Researcher: A phenylalanine sits at the heart of this site on a bacterial MazF-like programmed cell death toxin.

The target sequence is MNNLGEGWAFIDTNVWFYAFTGNDPEKHQRAVEVIKRYGKSIQVSTQVINELCLNLKKKADFLEKGIREIIRQFFRKYKVIKPDEETMLLASELRERYRLSFWDSLIVAAALEGEAKILVTEDMHPGLVVEKLKIINPFLP

The starting minibinder is DDDDIFKMLLMAPKLKRELVKALKGTVDVEPIEEVIKTEEFQDIAKRVYKNVVKSDKSGDEDEIFKEWLEEALKELIKLLAKR

Modelled complex:
């Protein structure tokens, strides 16, 4: 049982990037611990998967064979939120209300639609609560 | 199986670091990193991981990683010797 009780954790792109790369060994270890901790309670969106794949290709020399394997694993192992019109409209409202950046608002909207309790990310304001979603930076002391 | 592959992908960055560390004083780092990036080595590392997991009786992730590293290192040395 994770710290969420029976709820969902939405894990943002940067945490996955540290988990799949070795540039920062301490953040790599911490990201892997977070992923193991939440296990099957993890959510992502197709935006997270796309951003991760782009970053792995551009910054970590991943070959397309590896990219395809990552895509298959995400869809098989985790709940993948697929943004649609409702997601985009919610993100727009969130940008207005919470002053989120454009792309951050879409991540938050997807997490809210997936009913996540927390959004785990290195970005955004740690401790910020958007509606019932708490934003947590796993790399802070 | 598919759970094994995902675990392998999460631990691959650590494997790469330990492979480089194991050979750094013996071989220049650039040839080591070049071979590690090849599809040939990545396929070998995947095969070795699957074999180690299949033969493992412990269920201990640290023991699985140590065996993976040892066998992958042997294969890396073979590939470096061909160059």
């Amino acid at each position: 049982m994770n710290n969420l009780g029976e709820g969902w954790a939405f894990i943002d792109t940067n945490v996955w990037f540290y988990a799949f790369t070795g540039n920062d060994p301490e953040k790599h270890q911490r990201a892997v611990e977070v992923i193991k901790r939440y296990g099957k309670s993890i959510q992502v969106s197709t935006q997270v998967i796309n951003e991760l794949c782009l970053n792995l290709k551009k910054k970590a020399d991943f070959l397309e064979k590896g990219i395809r394997e990552i895509i298959r694993q995400f869809f098989r192992k985790y709940k993948v939120i697929k943004p649609d019109e409702e997601t985009m409209l919610l993100a727009s409202e969130l940008r207005e209300r919470y002053r989120l950046s454009f792309w951050d608002s879409l991540i938050v909207a997807a997490a809210l639609e997936g009913e996540a309790k927390i959004l785990v990310t290195e970005d955004m304001h740690p401790g910020l609560v958007v509606e019932k979603l708490k934003i947590i930076n796993p790399f802070l002391p | 199986d598919d759970d094994d592959i995902f675990k392998m992908l999460l631990m691959a960055p650590k494997l790469k670091r330990e492979l480089v560390k194991a050979l750094k004083g013996t071989v220049d780092v650039e040839p080591i990193e070049e071979v590690i990036k090849t599809e040939e080595f990545q396929d070998i590392a995947k095969r070795v991981y699957k074999n180690v997991v299949k033969s493992d009786k412990s269920g201990d992730e640290d023991e699985i990683f140590k065996e993976w590293l040892e066998e992958a290192l042997k294969e890396l040395i073979k590939l470096l010797a061909k160059r």

How do they meet?

Modeller: Every structure and binding effect here is computed, not measured. The binder's first helix lies against that phenylalanine, target F20, while acidic binder residues pair with target K36, K65, R76 and K77. Each variant mutates the template, the best binder so far.

Researcher: Say whether D2T, L10I and P13S together raise binding.

Modeller: They don't; predicted binding falls. In the template, binder D2 forms a salt bridge with target R76, L10 rests on target F20 and I35, and P13 on target F20, T21 and H28. The variant has no reliable pose, so no single mutation can be blamed.

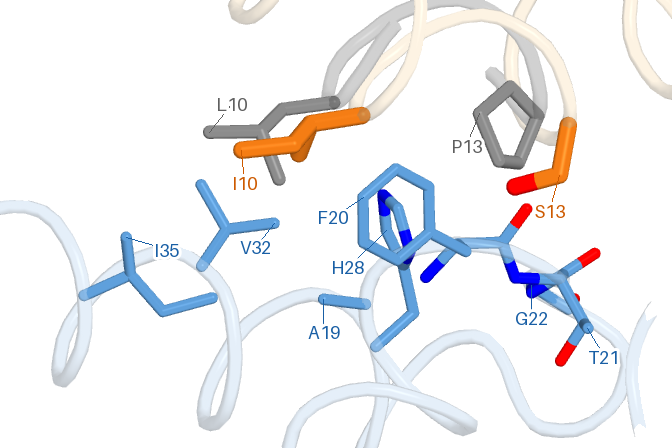
P13S and L10I near target F20, H28 and I35, with old side chains gray, new ones orange and target residues blue. The close-ups each come from a single predicted structure, whose polar contacts are dashed; some don't hold up in repeat predictions, and the text doesn't count them.

Researcher: Does L9H weaken or strengthen binding?

Modeller: It strengthens predicted binding. In the first helix, leucine touches only target F20. Histidine keeps that contact, reaches target I70 and hydrogen-bonds to target E69. A ring with polar nitrogens probably suits this border between greasy and charged surface. This becomes the template.

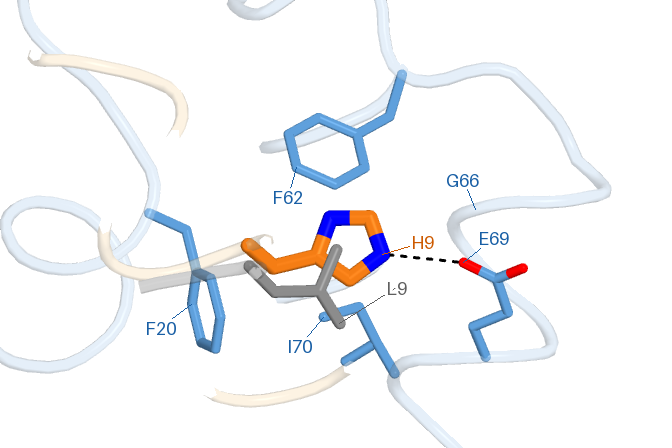
L9H with target F20, E69 and I70.

Researcher: Which direction does binding move with P13E?

Modeller: Sharply downward in the prediction, with no dependable pose. Proline fits against target F20, T21 and H28, and a flexible, charged glutamate plausibly cannot replace that compact nonpolar contact.

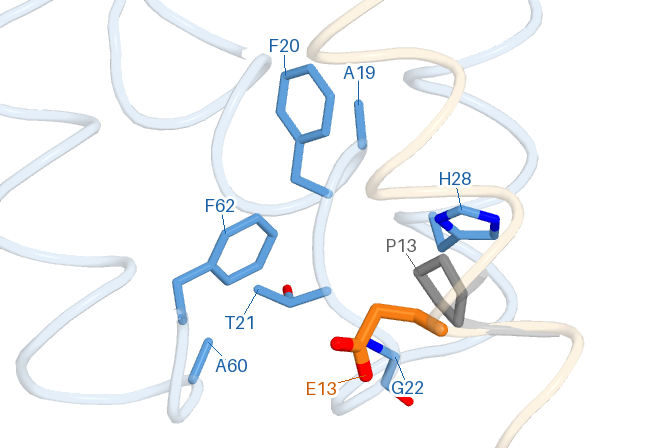
P13E laid onto the earlier pose, near target F20, T21 and H28.

Researcher: Indicate whether S58T raises, lowers or preserves binding.

Modeller: It roughly preserves predicted binding. Neither side chain in this binder loop makes lasting contact with the target, and the template keeps serine.

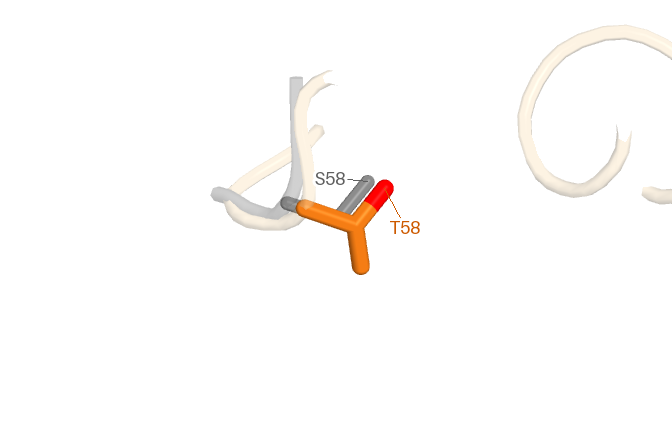
S58T, with no target residue close enough to draw.

Researcher: Is F6M with Q42H a neutral change?

Modeller: No, it is predicted to help, and both carry forward. In the first helix, methionine gives up phenylalanine's contacts with target W16 and Y78, keeps F20, Q73 and K77, and adds a backbone hydrogen bond to Q73. In the third helix, glutamine touches only target L63, whereas histidine also meets K65 and hydrogen-bonds to E69. Either mutation could be responsible.

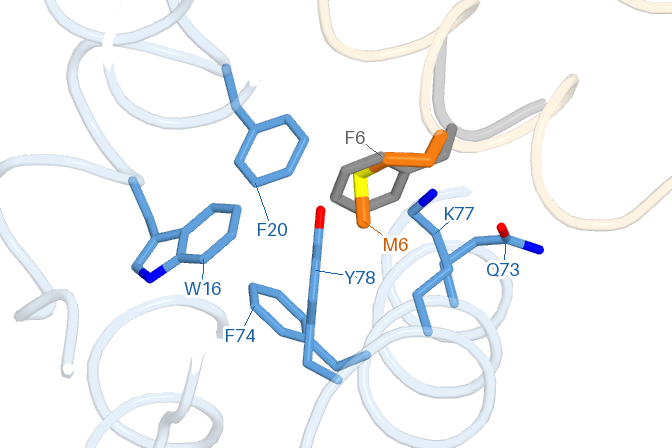
F6M among target W16, F20, Q73, K77 and Y78.

Researcher: Say whether P31T with E61D raises binding.

Modeller: It does in the model, and both join the template. Binder position 31, in the second helix, has no stable target contact either way. In the fourth helix, the shorter aspartate keeps glutamate's salt bridge to target K36. The contacts don't explain the gain.

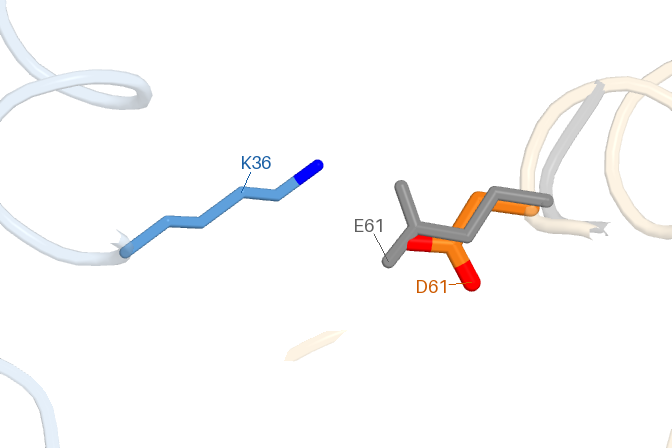
Binder E61D beside target K36.

Researcher: Does D3E with M8W weaken or strengthen binding?

Modeller: It greatly weakens predicted binding. Binder position 3 goes from grazing target Q73 and K77 to grazing only K77, and position 8 just brushes target E69 either way. Elsewhere, binder M6 loses its hydrogen bond and H42 comes away from target L63 and K65, suggesting a disturbed fit.

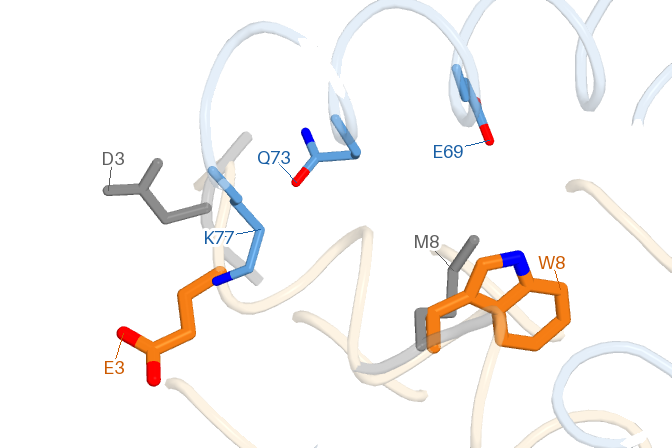
D3E and M8W near target E69, Q73 and K77.

Researcher: Which direction does binding move with M8W and D62K?

Modeller: Steeply downward, as modelled. Tryptophan loses methionine's faint touch on target E69, and binder position 62, in the fourth helix, holds no target contact with either charge. Binder M6 again loses its hydrogen bond, and E39 and H42 stop nestling against target K65. The bulky tryptophan is a suspect, but it isn't tested alone.

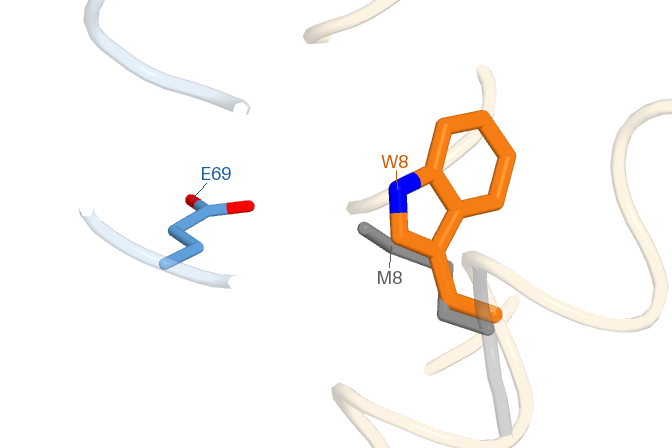
M8W near target E69.

Researcher: Indicate whether D2E, T26K and A72M raise, lower or preserve binding.

Modeller: They raise predicted binding, and all three are kept. Binder position 2 gives up its salt bridge to target R76 and its backbone hydrogen bond to Q73. Positions 26, in a loop, and 72, in the fourth helix, have no persistent target contact before or after. In the new template, binder D1 pairs with target R76 and D4 with K77, but the cause of the gain is unclear.

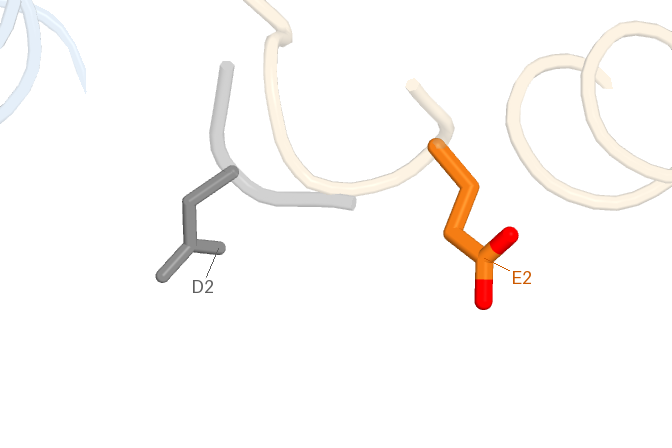
D2E with the old binder laid onto the new pose and no target residue close enough to draw.

Researcher: Is D1A with E39D neutral?

Modeller: No, it is predicted to be very detrimental. Alanine cannot keep binder D1's salt bridge to target R76. In the third helix, aspartate still touches target L63 but loses glutamate's packing and salt bridge with K65, probably for lack of reach. Two charge pairs vanish together, so their shares are unknown.

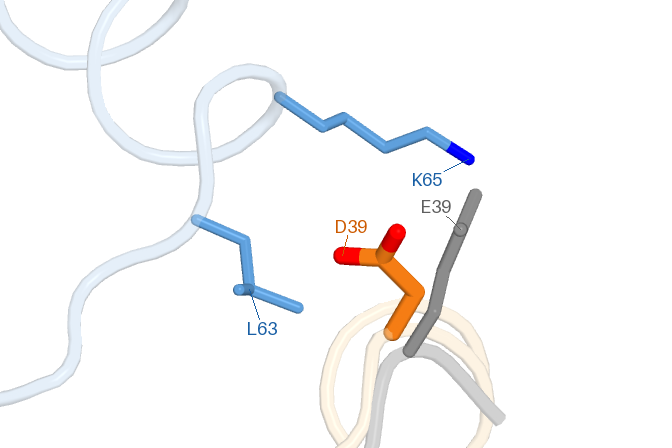
E39D beside target L63 and K65.

Researcher: Say whether I5N with T38W raises binding.

Modeller: It doesn't; computed binding drops steeply. Binder I5 lies against target E69 and Q73, with a backbone hydrogen bond to Q73. Asparagine keeps only the packing on Q73, perhaps because it offers less nonpolar surface. Binder loop position 38 merely skims target L63 with either side chain, and H42 loses target K65.

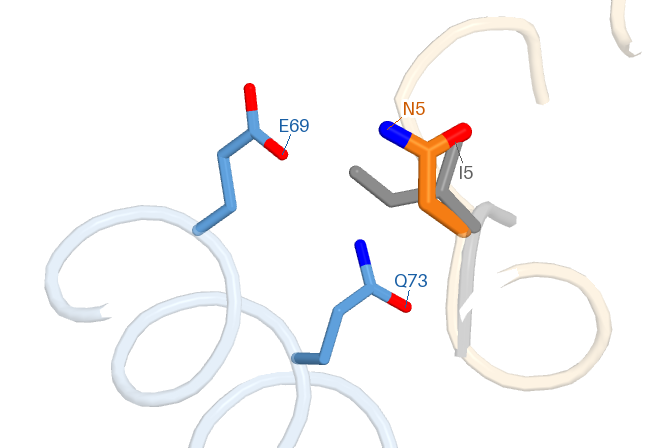
I5N beside target E69 and Q73.

Researcher: Does D3E with K46R weaken or strengthen binding?

Modeller: It weakens predicted binding considerably. Binder position 3 loses its backbone hydrogen bond to target R76. In the third helix, arginine keeps lysine's salt bridge to target E69 but brings its positive charge against target K65, which may repel it. Binder E2 gains a bridge to target R76, while those from binder E39 to target K65 and binder D4 to target K77 break.

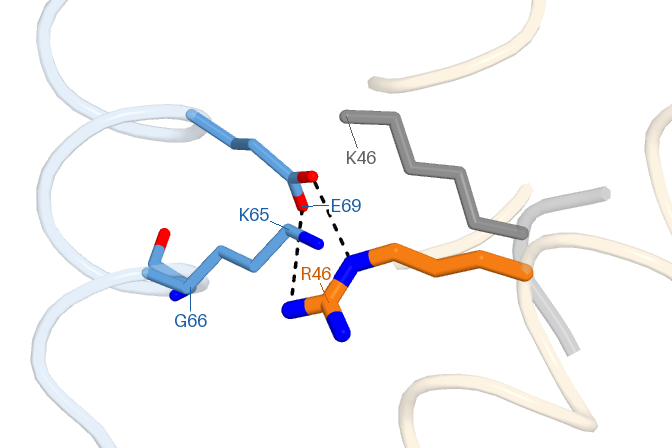
K46R near target K65, G66 and E69.

Researcher: Which direction does binding move with E2D, M8W and G25D?

Modeller: Downward, by prediction. Binder D2 regains its salt bridge to target R76, W8 only grazes target E69 as methionine does, and loop position 25 stays out of contact. Binder D3 replaces D4 as the partner of target K77, I5 leaves target E69, and M6 loses its hydrogen bond, as in every variant containing W8.

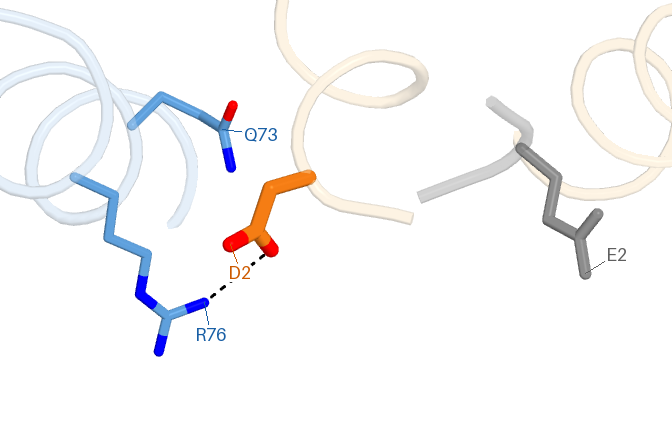
E2D near target Q73 and R76, with the old binder laid onto the new pose.

Researcher: Indicate whether H42Q with K46L raises, lowers or preserves binding.

Modeller: It lowers predicted binding a great deal. Glutamine loses histidine's hold on target K65 and E69 and scarcely reaches L63. Uncharged leucine loses lysine's salt bridge to target E69, and binder H9's hydrogen bond there goes too. Stripping that carboxylate of three partners is the likely cost.

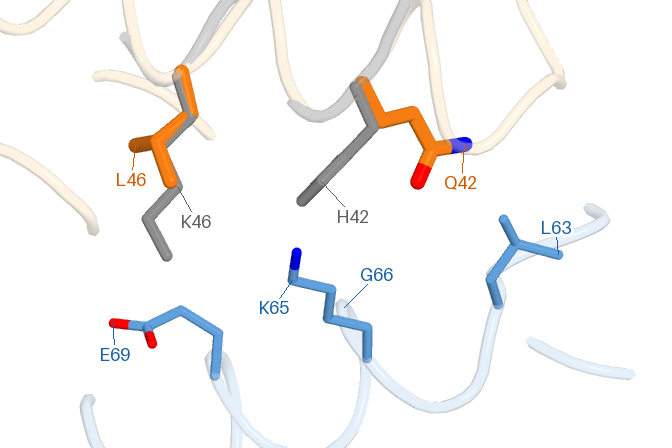
H42Q and K46L near target L63, K65 and E69.

Researcher: Is P13Y neutral?

Modeller: No, it is predicted to be strongly detrimental, and no trustworthy pose emerges. Tyrosine may be too large for proline's place against target F20, T21 and H28. Given the serine and glutamate variants, proline's particular shape or backbone constraint seems to matter.

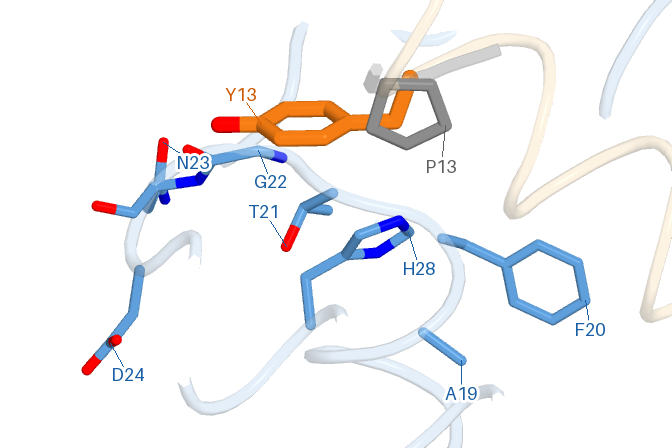
P13Y laid onto the earlier pose, near target F20, T21 and H28.

Researcher: Say whether D4E with M6R raises binding.

Modeller: It doesn't; predicted binding falls sharply and the pose is uncertain. In the template, binder D4 pairs with target K77, and M6 lies against target F20, Q73 and K77. Arginine would put positive charge beside that lysine and a nonpolar ring, a plausible mismatch, though D4E may contribute.

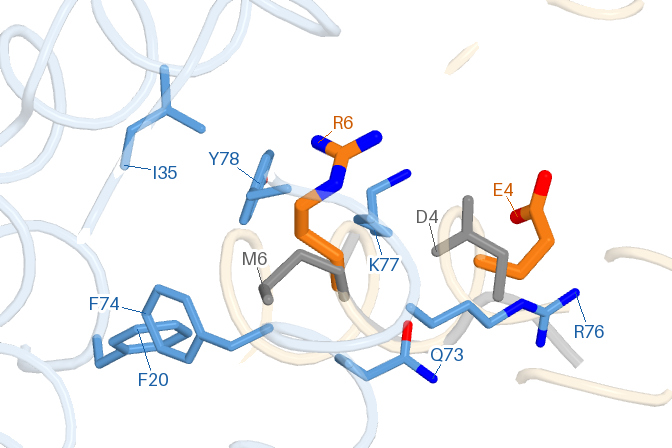
M6R and D4E laid onto the earlier pose, near target F20, Q73 and K77.

Researcher: Which design is best overall?

Modeller: The template carrying D2E, F6M, L9H, T26K, P31T, Q42H, E61D and A72M, which has a confidently modelled interface and is predicted to bind far better than the start.

Its sequence is DEDDIMKMHLMAPKLKRELVKALKGKVDVETIEEVIKTEEFHDIAKRVYKNVVKSDKSGDDDEIFKEWLEEMLKELIKLLAKR

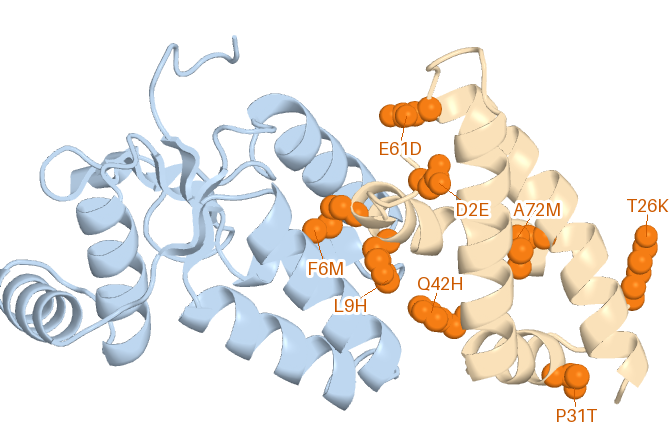
The final complex, with the target pale blue, the binder pale orange and side chains that differ from the start as orange spheres.

Researcher: What does this target want from a binder?

Modeller: The predictions favor covering target F20 with binder M6, H9, L10 and P13, with nonpolar I5 alongside. They favor hydrogen-bonding or positive partners for target E69, supplied by binder H9, H42 and K46. Around the rim they favor acids: binder D1 for target R76, D4 for K77, E39 and D43 for K65, and D61 for K36. Binder K37 in turn pairs with target D61.

They most clearly disfavor replacing binder P13. On evidence from combined mutations, they also argue against tryptophan at binder position 8, asparagine at 5, arginine at 6 or 46, lengthening the acid at 3, shortening the one at 39, and leaving target E69 without partners.